The target is a Roadblock/LAMTOR2 domain-containing protein from Methanosarcinales.

Target sequence: MTTMNALNQTLSDLHVRAAIEASAIVSRNGVLITANAPKDASLFAAMAATMLGAAEITAEGLHRKVPDRMIVESRYGRLIVTGAGRKMLLATLINPNTNLGMVLVEIEKTTENIVNIVERIRKLN

Starting antibody Fv, numbered sequentially along each chain: VH: EVQLQQSGAELVKPGASVKLSCKASGYSLDKLTIYWVKQRPGQGPEWIGEIIPVLDTKKFNEKFKSKATLTVDKSSSTAYIQLSSLTSEDSAVYYCSSGPPGKGEFIPFAYWGQGTTLTVSS VL: DVVMTQTPKFLLVSAGDRVTITCKASQSVGKYLAWYQQKPGQSPKLLIYYASNRFTGVPDRFTGSGYGTDFTFTISAVQAEDLAVYFCQQTDDDPLTFGGGTKLEIK

Here is the predicted structure of the unmutated complex.
Amino acid sequence: MTTMNALNQTLSDLHVRAAIEASAIVSRNGVLITANAPKDASLFAAMAATMLGAAEITAEGLHRKVPDRMIVESRYGRLIVTGAGRKMLLATLINPNTNLGMVLVEIEKTTENIVNIVERIRKLN
Amino acid sequence: EVQLQQSGAELVKPGASVKLSCKASGYSLDKLTIYWVKQRPGQGPEWIGEIIPVLDTKKFNEKFKSKATLTVDKSSSTAYIQLSSLTSEDSAVYYCSSGPPGKGEFIPFAYWGQGTTLTVSS
Amino acid sequence: DVVMTQTPKFLLVSAGDRVTITCKASQSVGKYLAWYQQKPGQSPKLLIYYASNRFTGVPDRFTGSGYGTDFTFTISAVQAEDLAVYFCQQTDDDPLTFGGGTKLEIK
């Protein structure tokens, strides 16, 4: 499978396993890599990268460890931004009635798969 | 729409190296995956490898792993393939190809450059 | 490596004829098969992706079908401008491999 097809498949698999409204793999500088969403995800990707970056700077300024994830809760749902290795983020949007605990387990598995796809490909180069 | 413009024909001697270019327009290289393909006359194409510029990740057909080096220059929106230790077996047309920018379902090899003819001759 | 066996290697037909080209994969590639057209002196152009999806701008006389190991590409009514070599390609398993091609000529 091409690397991009493999990454996109990780999002499709996540959507099968959890009630995900939209998801995206994003570079740490806010570039959309791939998405599983009904609309153009470019703005979603840029905002997710900016938000996690701000949280990381805030934690550093407070002499705290880099956060594992950021969760933004609203009446319309939750946005979850999780690091996926050094280069990537996984951003997910879930409905307000979705079980957060179950989704977080599936997100963690998905970020591990994303890292393995990219790291293994770099070693084979 | 992505447009890929490749460098001109090359005539080189055996044992030399050559660097072929593929300039993308319409999109930043960071939004693309670049594939490289070799085609000898009268033969089917061969996939050489891929590069994802935003991730700086590469993947190769094992057959070409020691022959080909893939790089990018993001400031000029140009991808490169360098071919080393050239022999007559390396004489072919070399294509770059890309998918569309990342949206939903990914389509590999959707857009193609015009090709660069490489001739290795003593 | 997944071997793509493409048949026939050569077709000579009249304008308006129906053309059928097949590819067999040495192992299942699921839906991950594409068809390309390469006119003389030109680069390949994507016609069909994921076995059956027509790419943007491709005329509806070009169709693809199949899943797993057996794939079919059809031109329902051949036109003079369809003179080309046609290739299948699997994108499921590395290395990503192409068929040997089918040369289509029009009488």
């Amino acid at each position: 499978m091409t690397t991009m097809n493999a990454l996109n498949q990780t999002l499709s698999d996540l959507h099968v396993r959890a009630a995900i409204e939209a998801s995206a793999i994003v570079s740490r500088n806010g570039v959309l890599i791939t998405a599983n969403a009904p609309k153009d995800a470019s703005l979603f990707a840029a905002m997710a990268a900016t938000m996690l970056g701000a949280a990381e700077i805030t934690a550093e300024g407070l002499h705290r460890k880099v956060p594992d994830r950021m969760i933004v809760e609203s009446r319309y749902g939750r946005l979850i931004v999780t690091g996926a290795g050094r280069k990537m983020l996984l951003a997910t949007l879930i409905n307000p009635n979705t079980n957060l605990g179950m989704v977080l387990v599936e997100i963690e598995k998905t970020t591990e798969n994303i890292v393995n796809i990219v790291e293994r490909i770099r070693k084979l180069n | 729409e992505v447009q890929l413009q490749q460098s001109g024909a090359e005539l080189v001697k055996p044992g030399a190296s050559v660097k072929l270019s593929c300039k993308a327009s319409g999109y930043s290289l960071d939004k693309l995956t670049i594939y490289w393909v070799k085609q000898r006359p009268g033969q089917g194409p061969e996939w050489i490898g891929e590069i994802i510029p935003v991730l700086d990740t590469k993947k190769f057909n094992e057959k070409f792993k020691s022959k080909a080096t893939l790089t990018v220059d993001k400031s000029s929106s140009t991808a490169y393939i360098q071919l080393s230790s050239l022999t007559s077996e390396d004489s072919a047309v070399y294509y770059c190809s890309s998918g569309p920018p990342g949206k939903g379902e990914f389509i590999p090899f959707a857009y193609w450059g015009q090709g660069t003819t490489l001739t290795v001759s003593s | 490596d997944v071997v793509m066996t493409q048949t026939p290697k050569f077709l000579l037909v009249s304008a308006g004829d129906r053309v059928t080209i097949t590819c067999k994969a040495s192992q299942s590639v699921g839906k991950y098969l594409a068809w390309y057209q390469q006119k003389p002196g030109q680069s390949p152009k994507l016609l069909i992706y994921y076995a059956s999806n027509r790419f943007t701008g491709v005329p509806d006389r070009f169709t693809g079908s199949g899943y797993g190991t057996d794939f079919t590409f059809t031109i329902s009514a051949v036109q003079a401008e369809d003179l080309a070599v046609y290739f299948c390609q699997q994108t499921d398993d590395d290395p990503l491999t192409f068929g040997g091609g089918t040369k289509l000529e029009i009488k």

The structures here are modeled rather than measured, so every effect on binding is a prediction.

The first mutant combines heavy Y35->I with heavy D56->I, and the calculation has no preference between it and the start. The Y35 ring rests against target T2, a contact that isoleucine gives up, while position 56 stays at the fringe near target K87. Light D94 gains a hydrogen bond to the target M1 backbone, which may compensate. The starting design remains the baseline.

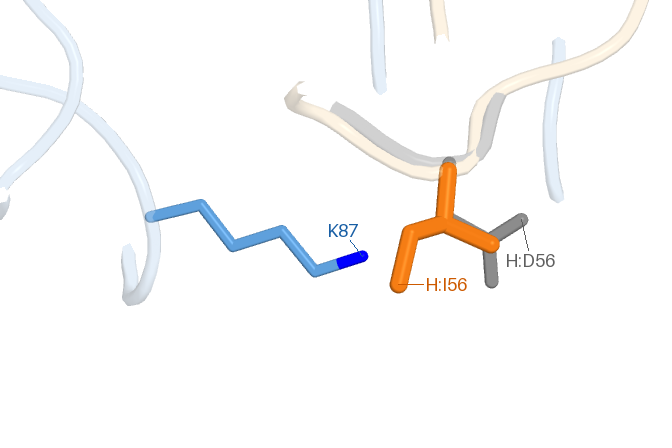
Heavy D56->I beside target K87, with the old side chain gray, the new one orange and target residues blue. Each close-up shows one of several predicted models, with close polar atoms joined by dashes; the discussion ignores those that don't recur across predictions.

Heavy T57->I with heavy K58->A is favored by the calculation and becomes the baseline. In CDR-H2, T57 lies against target R122 alone, whereas isoleucine also reaches V118 and I121, a nonpolar helix surface that plausibly suits it. Position 58 trades its packing against target N125 for a backbone hydrogen bond, and the heavy L55 backbone switches from target K87 to R122. The mutations arrive together, so neither can take sole credit.

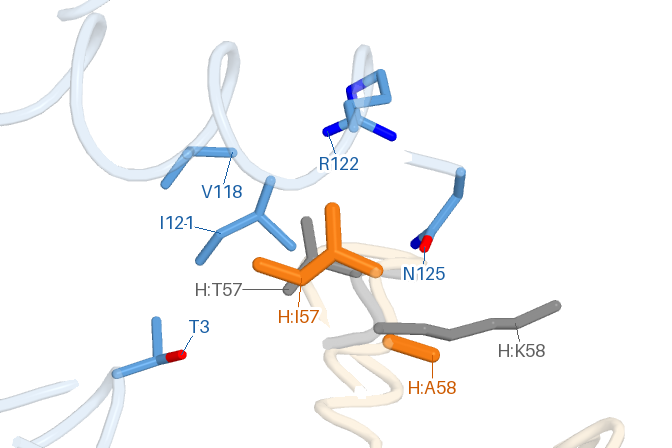
Heavy T57->I and K58->A with target V118, I121, R122 and N125.

The calculation strongly disfavors heavy L55->F with light L96->D, and the pair is dropped. L55 nestles against target I33 and M88, and L96 grazes target M1 and T2. The mutant cannot be placed reliably on the target, so its contacts are unknown. A ring too bulky for the site, or a charge in nonpolar surroundings, could be responsible.

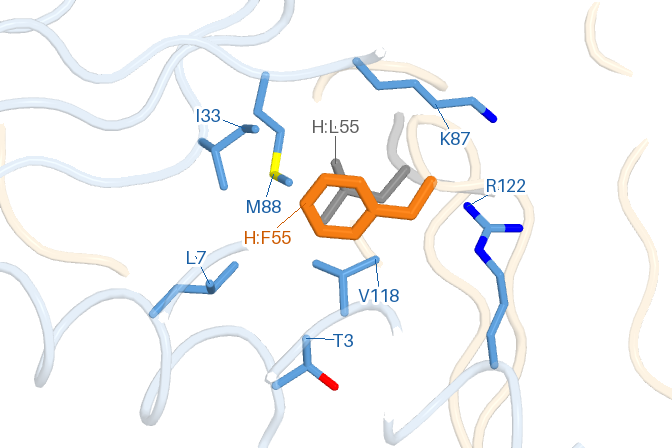
Heavy L55->F among target L7, I33, M88 and V118.

Heavy A58->E plus light Y50->K is disfavored and set aside. Position 58 keeps its hydrogen bond to target N125, which uses the backbone and needs no particular side chain. Light position 50 loses only a faint contact with target N5. These small changes do not explain the result.

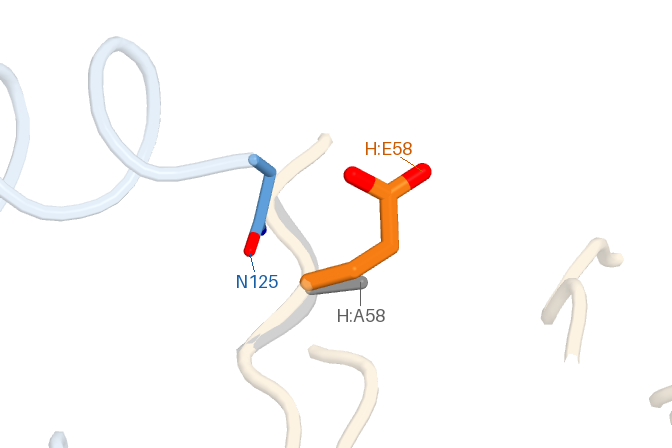
Heavy A58->E next to target N125.

Next come heavy E50->Y and heavy V54->P, which the calculation disfavors, leaving the baseline in place. Tyrosine preserves the hydrogen bonds to target T3, and proline still meets target V31 and I33. However, the antibody shifts, gaining contacts at target V31 and N5 but breaking the hydrogen bonds from heavy L55 to R122 and heavy K59 to M1. Preserving local contacts need not preserve the whole interface.

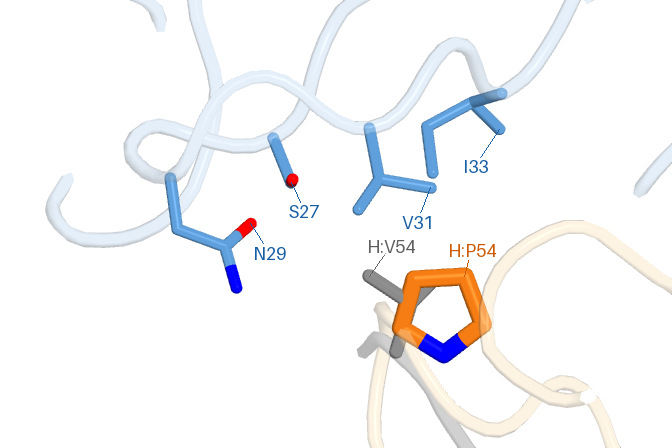
Heavy V54->P near target S27, N29, V31 and I33.

On its own, light D92->N is favored and is carried forward. Both versions of this CDR-L3 residue make the same backbone-to-backbone hydrogen bond with target M1. Asparagine keeps the shape of aspartate without its charge, so it may cost less to shield from water, though the contacts do not show this.

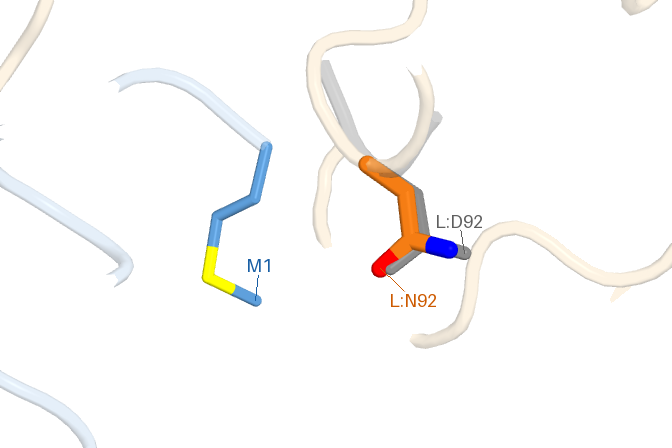
Light D92->N beside target M1.

Heavy G102->Y is neither favored nor disfavored, and glycine stays. Where this CDR-H3 glycine only brushes target L32, tyrosine stretches along L32, I33, T34 and A35 and hydrogen-bonds to the A35 backbone. Light D94 meanwhile loses its bond to target M1. Broader contact brings no net predicted gain here, perhaps because the loop pays to accommodate the ring.

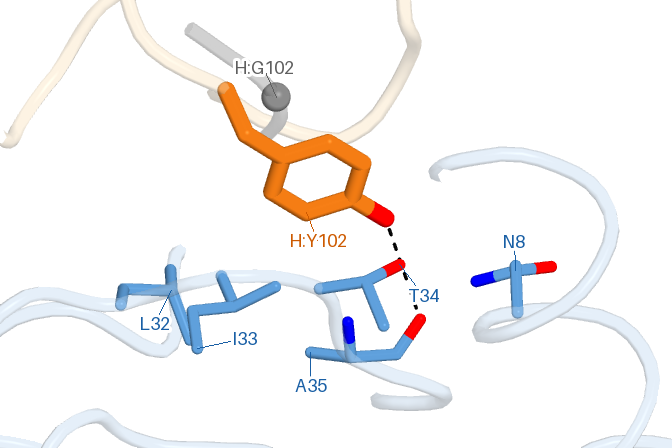
Heavy G102->Y alongside target L32, I33, T34 and A35.

The calculation is indifferent to light D93->I, so it is not retained. Aspartate and isoleucine alike just skim target M1, suggesting that this side chain has little role at the interface.

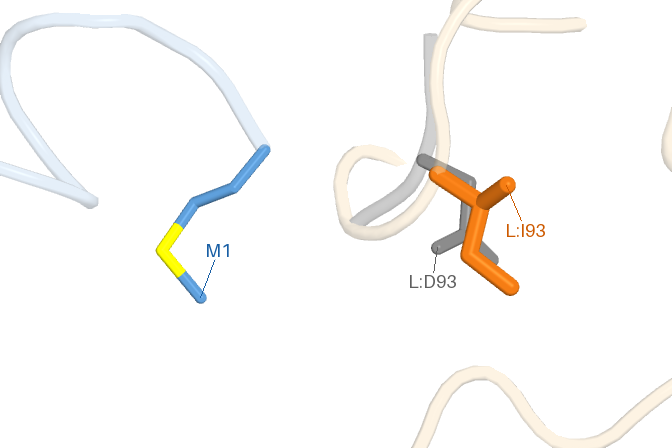
Light D93->I near target M1.

Heavy D30->S together with heavy Y35->G is strongly disfavored and discarded. In CDR-H1, serine loosens the contact D30 has with target V31, and glycine gives up a marginal one with target T2. CDR-H2 also rearranges, gaining contacts at target L124 and K87 while I52 leaves M4 and I57 leaves V118. Isoleucine was tolerated at 35 in the first mutant, so removing that side chain altogether may undermine the loops, although D30->S could contribute.

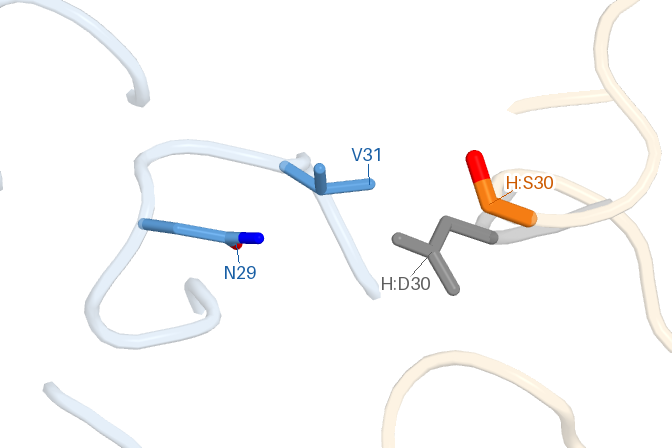
Heavy D30->S with target N29 and V31.

With heavy P101->L, the calculation favors the mutant, which becomes the baseline. This CDR-H3 proline has no lasting contact with the target, but leucine reaches target M4, and heavy T33 joins it there. Heavy D30 also gains a hydrogen bond to target N29. Covering the nonpolar methionine side chain is a likely source of the benefit.

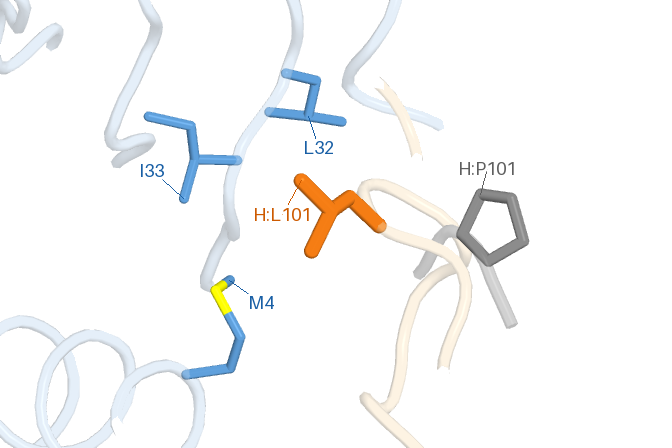
Heavy P101->L with target M4, L32 and I33.

Heavy I57->P is strongly disfavored, so isoleucine stays. Its packing across target V118, I121 and R122 shrinks to a slight touch on V118, and heavy V54 and L55 lose contacts with target V31 and R122, respectively. Proline offers less reach and constrains the backbone, so it probably both uncovers the helix and distorts CDR-H2.

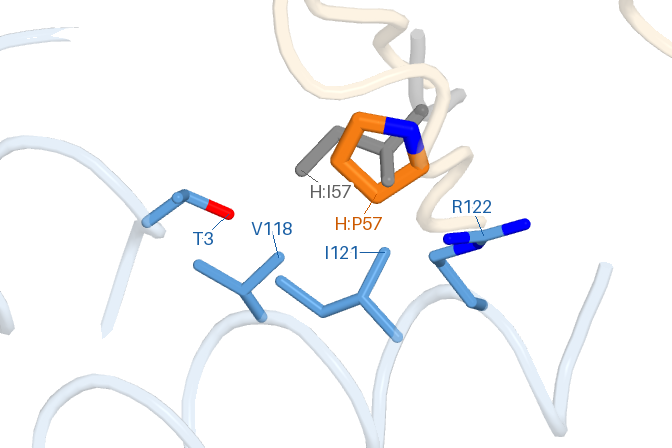
Heavy I57->P facing target V118, I121 and R122.

The calculation disfavors heavy D30->P, and it is not kept. Proline cannot replace the hydrogen bond from aspartate to target N29. Heavy T33 also comes away from target M4, and heavy L55 from target I33, suggesting that position 30 helps seat the surrounding loops.

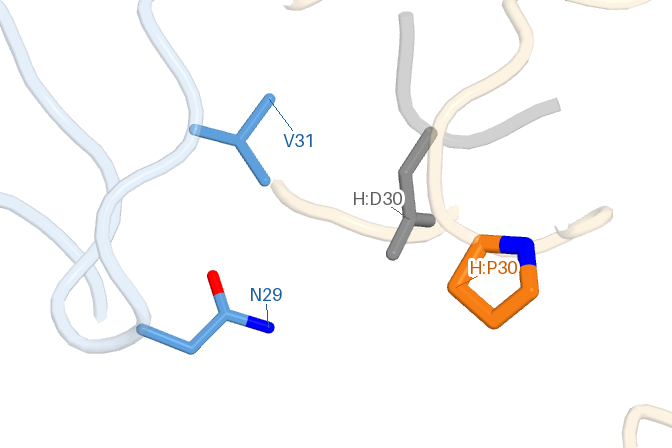
Heavy D30->P beside target N29 and V31.

For heavy D56->W, the result is disfavored, and the baseline stands. Aspartate is peripheral, near target K87 and R122, while tryptophan lies against target L124 and bonds to it through the backbone. In exchange, heavy I57 loses its packing with R122, and the backbone bonds of L55 and A58 change partners. Since isoleucine was tolerated here, the trouble is probably the large ring pulling CDR-H2 out of register.

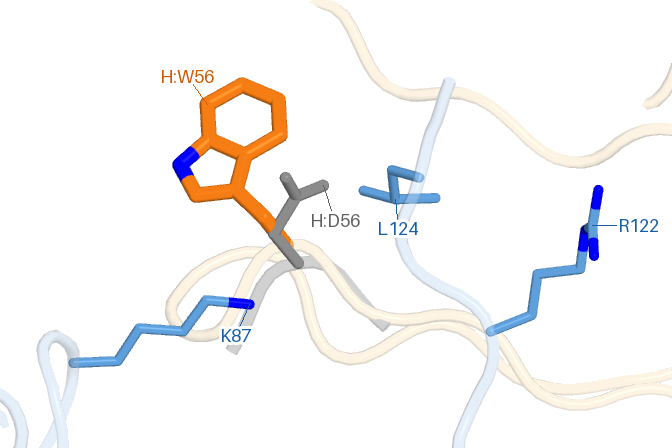
Heavy D56->W among target K87, R122 and L124.

Heavy T33->I paired with light D93->L is favored, and both enter the baseline. Position 33 still touches target M4, now with a wholly nonpolar side chain, and position 93 remains marginal at target M1. Light N92 moves its backbone bond from M1 to T2 and, along with light T91, bonds to target N5, while heavy E50 loses a bond to T3. The neutral result for D93->I hints that heavy I33 matters more, but no mutant isolates it.

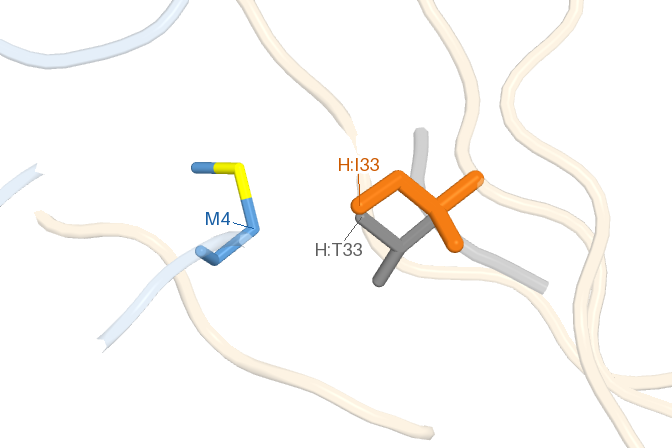
Heavy T33->I against target M4.

Heavy L55->I with light Y32->Q comes out even in the calculation and is not adopted. Isoleucine keeps the contact with target M88 and the backbone bond to R122, but leans on K87 in place of I33. Glutamine has a looser hold on target N5 than the tyrosine ring. Small gains elsewhere, such as light D94 meeting target T2, may balance these losses.

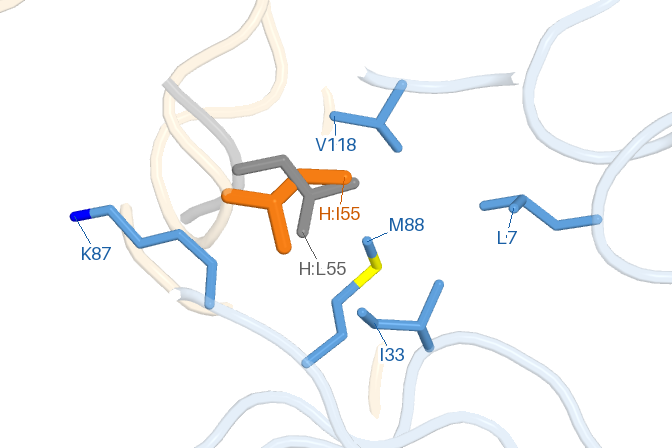
Heavy L55->I with target I33, K87 and M88.

The calculation strongly disfavors heavy I52->V with heavy L55->M, and neither is kept. Valine, a carbon shorter, no longer reaches target T3. Methionine still covers target I33 and M88, but the backbone bond to R122 disappears. Either loss could matter, and together they suggest that CDR-H2 needs a close fit as well as hydrophobicity.

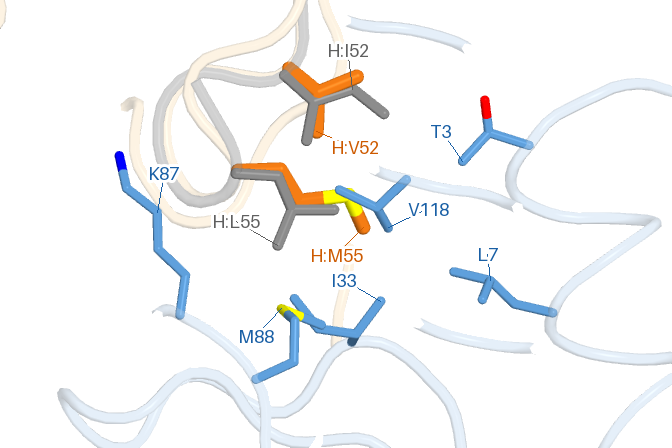
Heavy L55->M and I52->V with target T3, I33 and M88.

Heavy L55->R combined with light N92->D is strongly disfavored and is dropped. The model finds no dependable binding arrangement, so any explanation rests on the old contacts. Arginine would put a positive charge on nonpolar target I33 and M88, close to K87 and R122. Aspartate reverses an earlier favored mutation at a residue that now bonds to target T2 and N5.

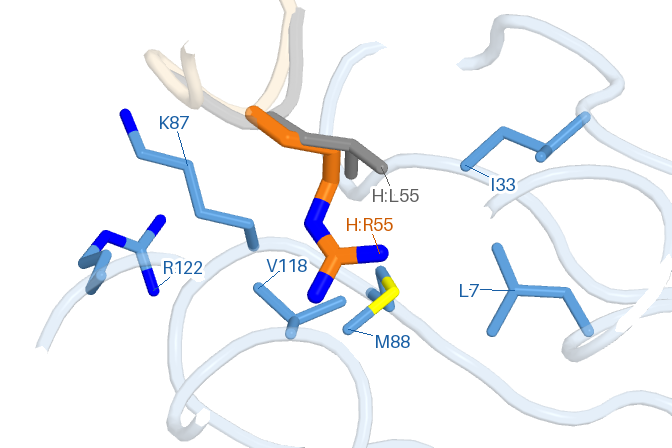
Heavy L55->R laid onto the baseline's pose, near target I33, K87, M88 and R122.

The best design overall carries heavy T33->I, T57->I, K58->A and P101->L, with light D92->N and D93->L. The calculation strongly favors it over the start and models its interface with confidence.

Final sequences: VH: EVQLQQSGAELVKPGASVKLSCKASGYSLDKLIIYWVKQRPGQGPEWIGEIIPVLDIAKFNEKFKSKATLTVDKSSSTAYIQLSSLTSEDSAVYYCSSGPLGKGEFIPFAYWGQGTTLTVSS VL: DVVMTQTPKFLLVSAGDRVTITCKASQSVGKYLAWYQQKPGQSPKLLIYYASNRFTGVPDRFTGSGYGTDFTFTISAVQAEDLAVYFCQQTNLDPLTFGGGTKLEIK

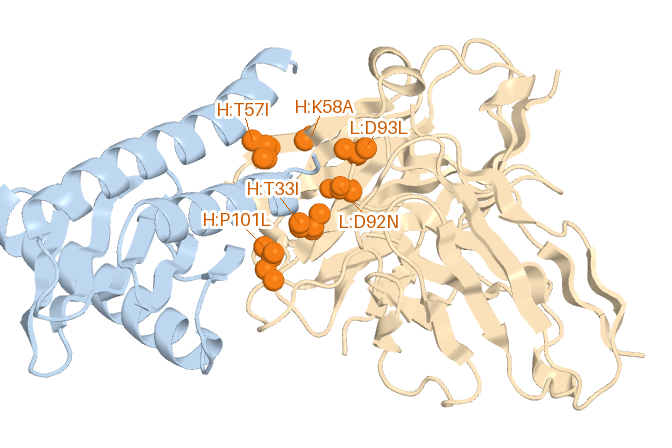
The final complex, with the target pale blue, the binder pale orange and side chains that differ from the start as orange spheres.

The predictions favor a binder that covers this target's nonpolar patches with closely fitting, mostly aliphatic side chains. Heavy I57 spans target V118, I121 and R122, while heavy I33, L101 and F106 gather around target M4. Heavy L55 fits target I33 and M88, with isoleucine apparently tolerated, and heavy I52 supplies the reach to target T3. Around these, the models favor keeping heavy D30 for target N29 and an uncharged light N92 by target T2 and N5, along with the backbone bonds from heavy 55 and 58 to target R122 and N125.

The predictions argue against proline at heavy 30 or 57 and tryptophan at heavy 56. Less certainly, because they were tested only in pairs, they also argue against phenylalanine, methionine or arginine at heavy 55 and against shrinking heavy 52 or stripping heavy 35 to glycine. Extra contact at the edges is not expected to help if it disturbs the seating of CDR-H2.